# Mutations in an antibody Fv against a TrmB N-terminal domain-containing protein

The target was the transcription regulator TrmB N-terminal domain-containing protein from Natrialbaceae.

Target sequence: MASQSPQGIDVSIPAGLDSAQAKLVYLYVAASGTATPERLCDDLSVKKGTVLSITSTLRDRGHLERTDSGFRLA

Starting Fv, numbered sequentially along each chain: VH: QVQLVQSGSEVKKPGASVTVSCKASGYTFTDRQIHWVRQAPGQGLEWIGWITPRVGMFNYGQKFEDRVSMTRETSISTAYMELRSLRSDDTAVYYCLTTDSFDGYGSAYWGQGTLVTVSS VL: DIQMTQSPSTLSASVGDRVTITCRASQTINNYLAWYQQKPGKAPNILIYKASNLANGVPARFSGGGSGTEFTLTISGLQPDDFATYYCQQHGSLLWTFGQGTKVEIK

Structure prediction before any mutation:
Amino acid sequence: MASQSPQGIDVSIPAGLDSAQAKLVYLYVAASGTATPERLCDDLSVKKGTVLSITSTLRDRGHLERTDSGFRLA
Amino acid sequence: QVQLVQSGSEVKKPGASVTVSCKASGYTFTDRQIHWVRQAPGQGLEWIGWITPRVGMFNYGQKFEDRVSMTRETSISTAYMELRSLRSDDTAVYYCLTTDSFDGYGSAYWGQGTLVTVSS
Amino acid sequence: DIQMTQSPSTLSASVGDRVTITCRASQTINNYLAWYQQKPGKAPNILIYKASNLANGVPARFSGGGSGTEFTLTISGLQPDDFATYYCQQHGSLLWTFGQGTKVEIK
Repeated sequence: MASQSPQGIDVSIPAGLDSAQAKLVYLYVAASGTATPERLCDDLSVKKGTVLSITSTLRDRGHLERTDSGFRLA
Repeated sequence: QVQLVQSGSEVKKPGASVTVSCKASGYTFTDRQIHWVRQAPGQGLEWIGWITPRVGMFNYGQKFEDRVSMTRETSISTAYMELRSLRSDDTAVYYCLTTDSFDGYGSAYWGQGTLVTVSS
Repeated sequence: DIQMTQSPSTLSASVGDRVTITCRASQTINNYLAWYQQKPGKAPNILIYKASNLANGVPARFSGGGSGTEFTLTISGLQPDDFATYYCQQHGSLLWTFGQGTKVEIK
């Protein structure tokens, strides 16, 4: 098993997030309160196309919402 | 000018712990990941993990997950790496480093290295 | 984890030679591959980023190529300053992985 990244953030991850990168995106937004796509790329080492795909999926599933300042938990 | 300055060398006995510090200057500390890499004498580079100073999230190499802790103190722009339950094969130079961004702009900034010697 | 395999482990060459070092990833890393040069007692220096881009201040005799899983570092017209150890490094996943290194020695 590839290591699921232990992130040091004490927040429950929604069921059904299968990728390590999706889990990191969710946890980052939970910890930071808000995050832009650019911040997610830089702080999580995830390329922009992947960030956009993940955030779109998380929004579609009701886990994130878009605001004027980036994404936050829905 | 980006600069990473590490704490001095350490001599430890097996079973002890060591903490290496890495003080950053010349950029906004919370804007970039800090990575830790080590190199045993005569050996190659081995990645230990990264920390995101803004929120304190970390990601460790599988080999180190049970023994390493990475933290930071943003008020003094300093990252820390603790390695516990030391054994002789942990003898190495430990480096911190950062880059311009995820994609890189042709610069990587390494600390000067910290020699940790583990001997009985 | 993504494994990075360099070849050869050691390479003997003369000043003026063209040398090529290869690096293979166990799965695609697109172009998220860097090359580093390290001299004894010093921290590594970046040579190449994103597989083919020359880092700041690096001489034009260094070039990088490849994408996906197969990458090369080429030194055209080897100079005395180029006898060192070279590492490839991937960052196409959340984990970094270094190749085991290639030592370039004088023949």

All structures and binding outcomes described here were predictions, with no affinity measurements behind them.

## VH R54F

The first candidate, VH R54F in CDR-H2, was predicted to diminish binding greatly. In the starting design, the arginine formed a salt bridge with target D43 while lying against target R39, despite their like charges. Phenylalanine removed that repulsion but could not pair with the aspartate, and the complex could not be modelled reliably.

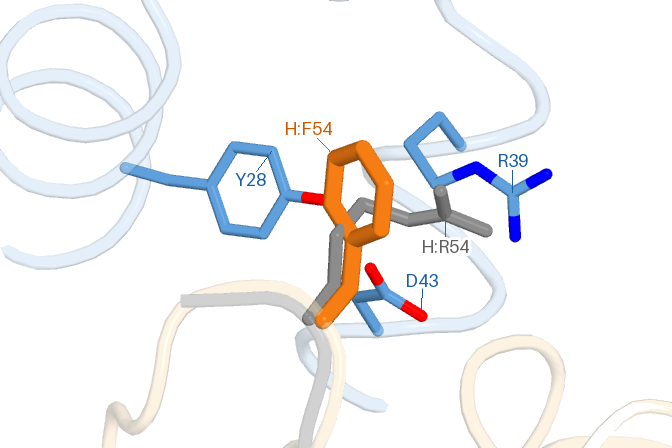
VH R54F overlaid on the earlier pose, with the old side chain gray, the new one orange and target Y28, R39 and D43 blue. Dashes in these pictures mark polar contacts in a single prediction; a bond that most other predictions lack is treated as absent in the text.

## VL L94H

VL L94H, in CDR-L3, had a negative predicted effect. Leucine had rested against target A20, Q21 and L24, whereas histidine gave no dependable pose. A polar ring probably suited this largely hydrophobic patch less well.

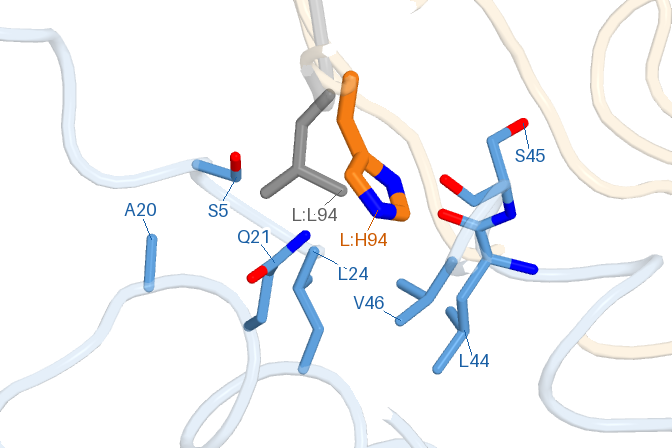
VL L94H overlaid on the earlier pose, near target A20, Q21 and L24.

## VH F102L

Predicted binding was sharply reduced by VH F102L in CDR-H3. The phenylalanine had lain along target S45, V46 and K47. Leucine, also hydrophobic but branched, may have fitted that loop poorly, although its placement was too uncertain to tell.

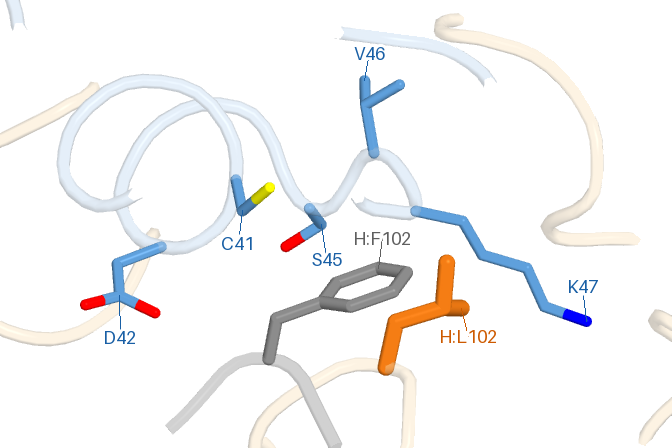
VH F102L beside target S45, V46 and K47.

## VH D31S/Q33R

The CDR-H1 pair VH D31S/Q33R had a strongly negative predicted effect. VH D31 had formed a salt bridge with target R39, and VH Q33 had hydrogen-bonded to target S45 and the backbone of target D43. Serine gave up the charge, arginine added length and a positive charge, and no credible pose emerged. Their separate contributions could not be resolved.

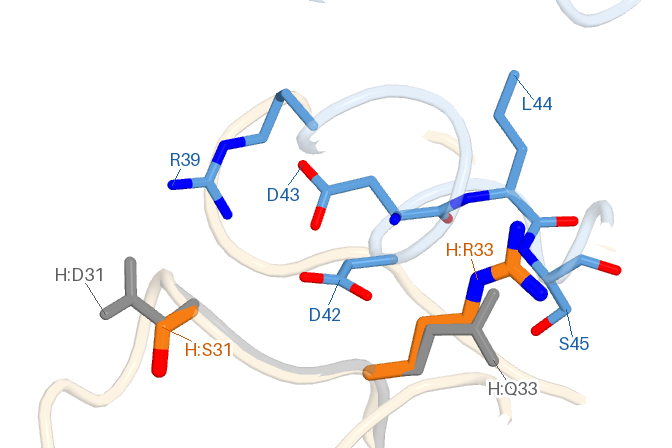
VH D31S/Q33R overlaid on the earlier pose, near target R39, D43 and S45.

## VH R54G

With VH R54G, predicted binding fell steeply. Removing the side chain eliminated the means of pairing with target D43 and leaning on target R39, and the Fv could not be placed with confidence. Glycine may also have loosened CDR-H2.

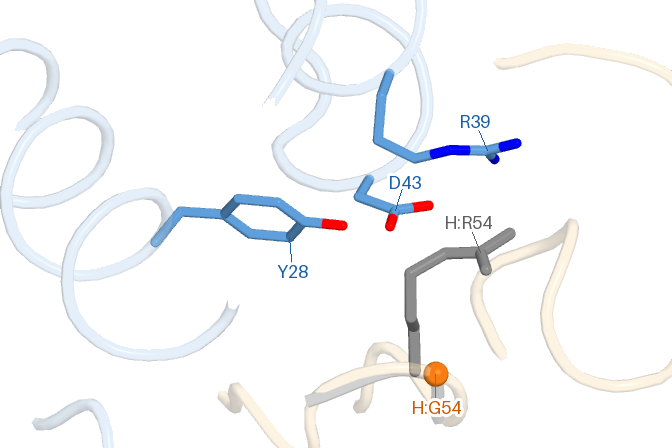
VH R54G overlaid on the earlier pose, near target Y28, R39 and D43.

## VH R54Y

VH R54Y was predicted to diminish binding severely. Tyrosine offered a hydroxyl for hydrogen bonding but no charge to complement target D43, and the pose was again uncertain. Since both aromatic residues and glycine fared badly, the lost salt bridge seemed the likeliest shared cause.

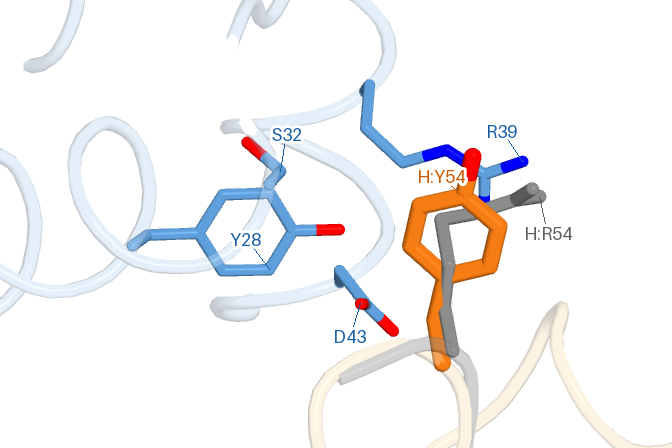
VH R54Y beside target Y28, S32, R39 and D43.

## VH Q33D

The predicted effect of VH Q33D was strongly negative. Glutamine's amide had hydrogen-bonded to target S45 and the target D43 backbone, while aspartate yielded no trustworthy complex. Its shorter side chain could not donate hydrogen bonds and was plausibly repelled by target D42 and D43.

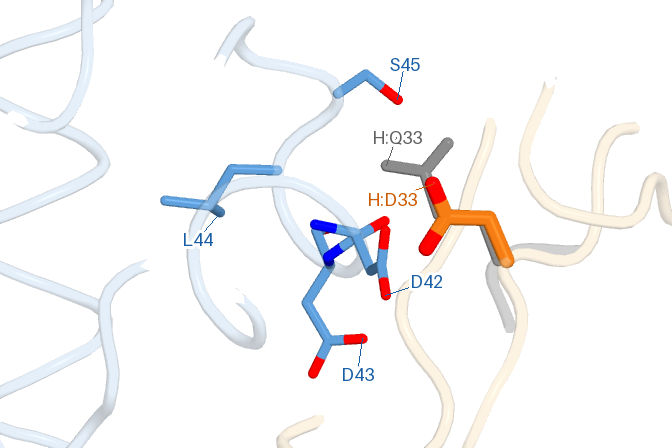
VH Q33D overlaid on the earlier pose, near target D42, D43, L44 and S45.

## VH F102A

VH F102A was predicted to boost binding, and this candidate replaced the starting design as the current lead. Alanine touched target D42, whereas phenylalanine had covered target S45, V46 and K47. The backbone of VL H91 gained a hydrogen bond to target K47, while VH F58 lost contact with target P6. A very small residue may have let the target loop settle differently, while leucine offered neither that room nor an aromatic face.

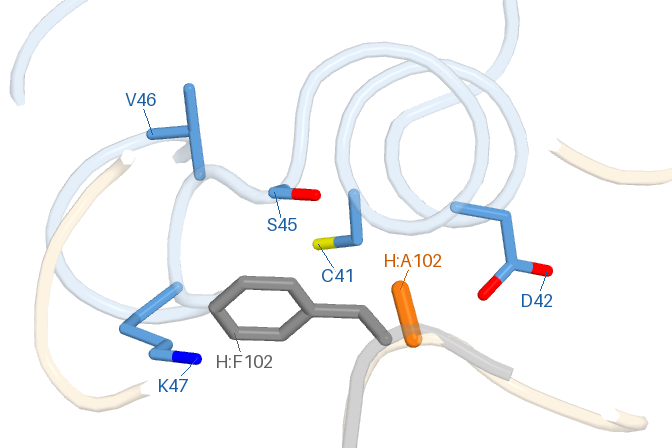
VH F102A beside target D42, S45, V46 and K47.

## VH N59Y/VL L94F

Adding VH N59Y/VL L94F improved predicted binding, and both mutations joined VH F102A in the current lead. In CDR-H2, asparagine had only grazed target S3, whereas tyrosine reached target L24. VL L94 had by then contacted target Q21, L24 and S45; phenylalanine kept these and added target A20.

VH W50 also gained contact with target L24, and VH F58 regained target P6. Aromatic rings gathering around the target leucine probably buried it more fully, but neither mutation could be credited alone.

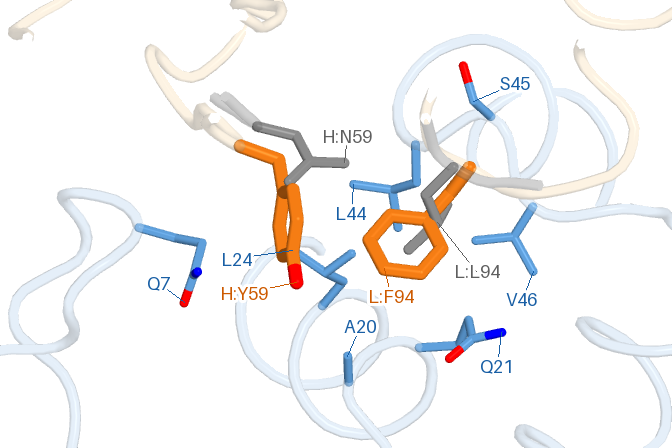
VH N59Y/VL L94F beside target A20, Q21, L24 and S45.

## VH V55R

VH V55R, in CDR-H2, greatly reduced predicted binding. Valine had nestled against the helical target residues Y28, A31 and S32. The candidate adopted a different pose, with arginine against target L73 and hydrogen-bonded to the target A74 backbone. The original patch apparently could not accommodate a long, charged side chain.

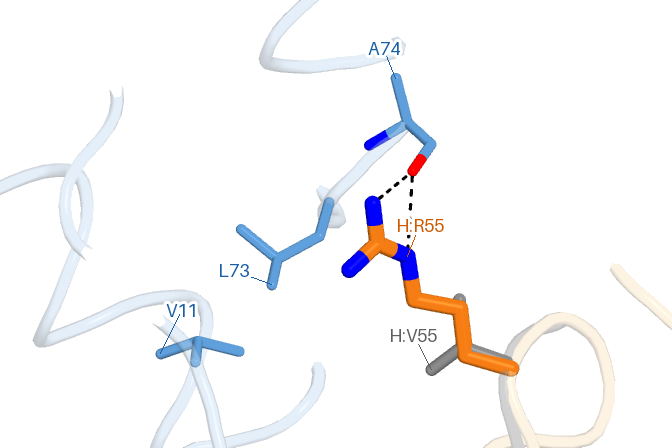
VH V55R near target V11, L73 and A74, with the old binder overlaid on the new pose.

## VL S93K

For VL S93K in CDR-L3, the predicted effect was large and negative. Serine and lysine each only brushed target S45, and target K47 even gained hydrogen bonds with VL H91 and the VH A102 backbone. These contacts did not explain the loss.

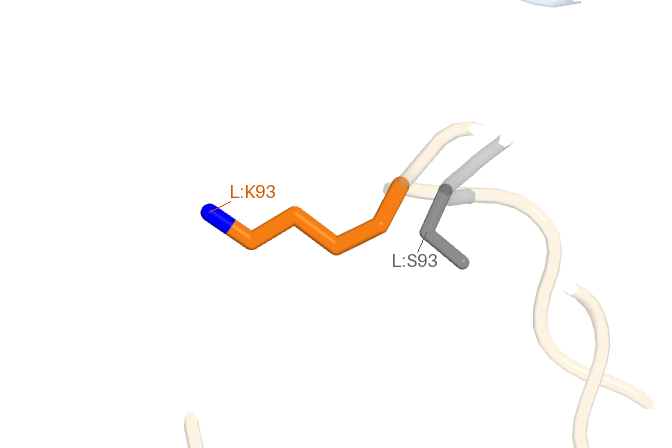
VL S93K, with no target residue close enough to be drawn.

## VH D31W

VH D31W was predicted to diminish binding substantially. In the current lead, the aspartate made only glancing contact with target R39 and D43. Tryptophan instead lay against target R72 in an altered pose, suggesting that even this peripheral position was sensitive to added bulk or lost charge.

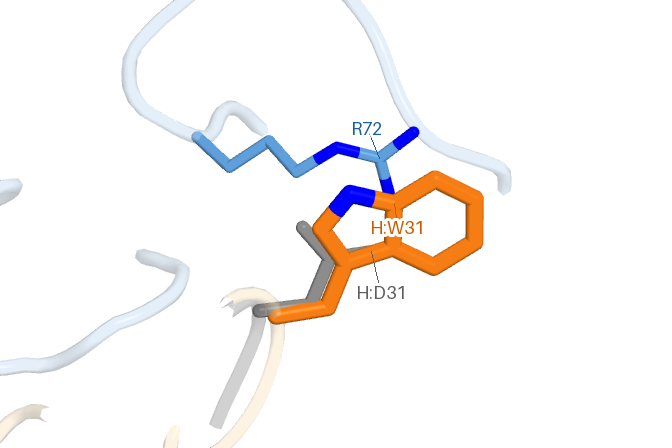
VH D31W near target R72, with the old binder overlaid on the new pose.

## VL F94W

Predicted binding dropped markedly with VL F94W. Tryptophan retained the contacts with target A20, Q21 and S45 but lost target L24. Together with the histidine result, this suggested a site suited to a nonpolar residue of limited size that could fit against the target leucine.

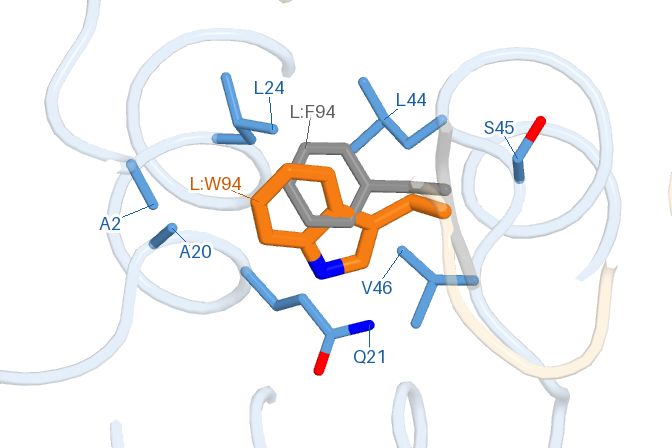
VL F94W beside target A20, Q21, L24 and S45.

## VH R54G in the current lead

Retested in the current lead, VH R54G had a strongly negative predicted effect. The salt bridge to target D43 and the packing against target R39 disappeared, glycine made no consistent contact, and the pose changed. Gains elsewhere had evidently not made the arginine dispensable.

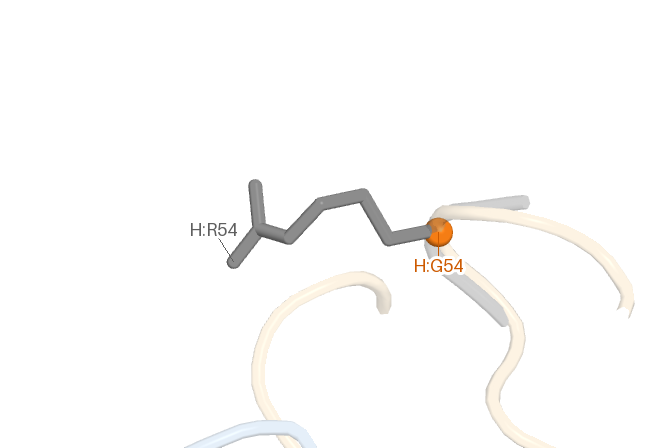
VH R54G with the old binder overlaid on the new pose and no target residue near enough to be drawn.

## VH F58S

VH F58S, in CDR-H2, had a positive predicted effect and was carried into the current lead. Phenylalanine had rested on target P6, Q7 and G8, whereas serine formed a backbone-to-backbone hydrogen bond with target Q7. VH Y59 gained contact with target S5 and a hydrogen bond to the target Q4 backbone, and VH T52 gained one to the target D43 backbone. Removing the ring may have let the target's N-terminal segment draw closer to the CDR-H2 main chain.

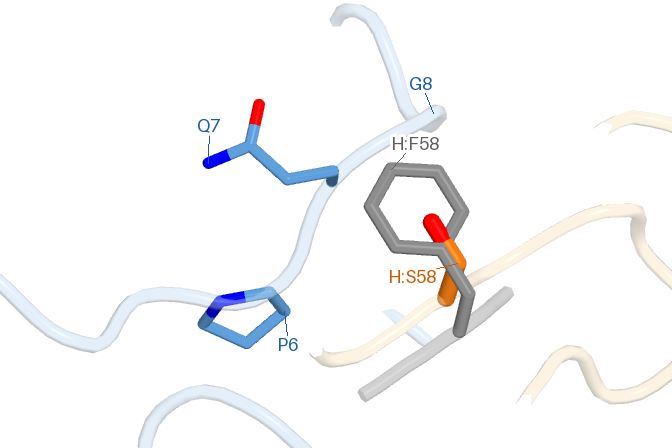
VH F58S beside target P6, Q7 and G8.

## VL Y32F

Predicted binding was essentially unchanged by VL Y32F in CDR-L1, so the current lead kept tyrosine. Either ring lay against target K47, suggesting that the hydroxyl contributed little. The hydrogen bond between VH T52 and the target D43 backbone was lost without evident cost.

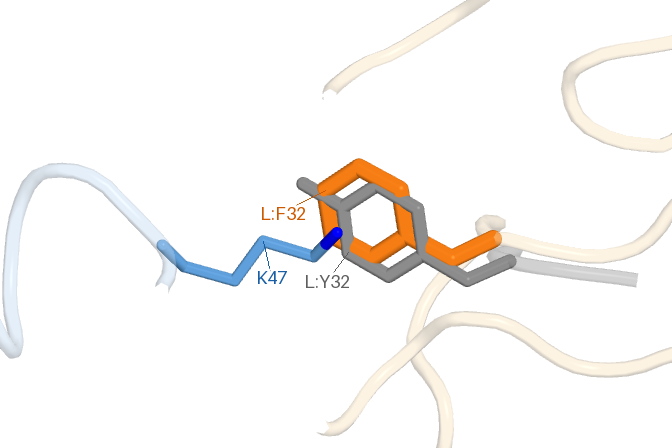
VL Y32F beside target K47.

## VH G56P

VH G56P, in CDR-H2, was predicted to diminish binding greatly. Glycine had scarcely contacted target Q7 and G8, and proline left the complex without a reliable pose. Its ring restricts backbone angles and removes the amide hydrogen, so it may have distorted the turn presenting VH V55 and M57.

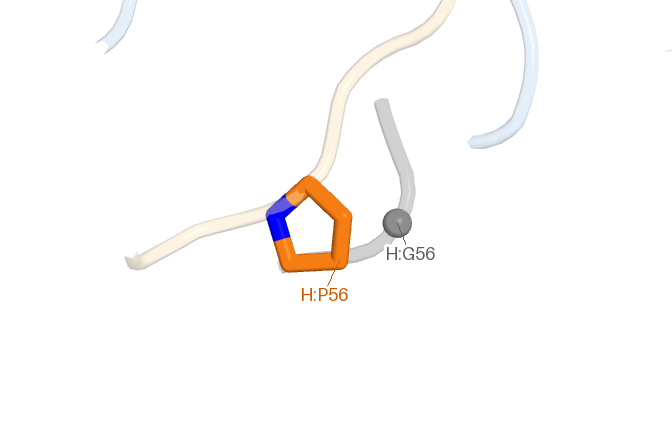
VH G56P overlaid on the earlier pose, with no target residue close enough to be drawn.

## The final design and the target's preferences

The best design combined VH F58S/N59Y/F102A with VL L94F. Its predicted binding was greatly improved over the start, and its interface was modelled with confidence.

Final Fv: VH: QVQLVQSGSEVKKPGASVTVSCKASGYTFTDRQIHWVRQAPGQGLEWIGWITPRVGMSYYGQKFEDRVSMTRETSISTAYMELRSLRSDDTAVYYCLTTDSADGYGSAYWGQGTLVTVSS VL: DIQMTQSPSTLSASVGDRVTITCRASQTINNYLAWYQQKPGKAPNILIYKASNLANGVPARFSGGGSGTEFTLTISGLQPDDFATYYCQQHGSFLWTFGQGTKVEIK

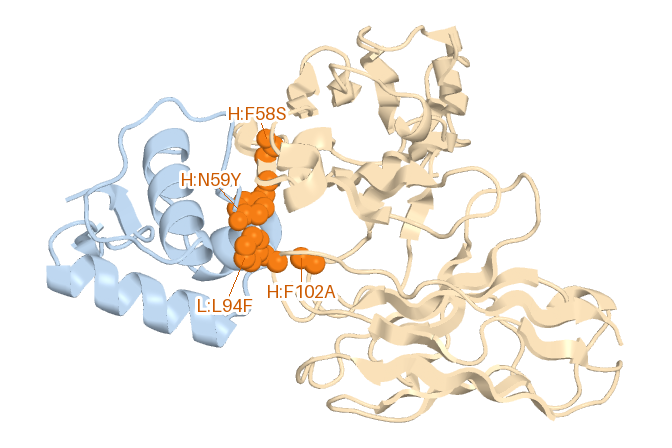
The final complex, with the target pale blue, the binder pale orange and the side chains that differ from the start as orange spheres.

The predictions favored a polar anchor around target D43. A positive VH R54 supplied the salt bridge, while the neutral VH Q33 hydrogen-bonded to the target backbone and to target S45. Beside this anchor, they favored hydrophobic cover for target L24 from VH W50, VH Y59 and VL F94. VH M57 spanned target P6, I9, L24, L27, Y28 and L44, although neither it nor VH W50 was mutated. The compact VH V55 suited target Y28, A31 and S32, and either tyrosine or phenylalanine served at VL position 32 against target K47.

Small residues were favored where the Fv met the target's loops: alanine at VH position 102 and serine at VH position 58, each accompanied by new backbone hydrogen bonding. The predictions argued against removing the charge of VH R54, placing aspartate at VH position 33 or proline at VH position 56, and introducing long basic residues at VH position 55 or VL position 93. They also disfavored tryptophan at VH position 31, leucine at VH position 102, and histidine or tryptophan at VL position 94.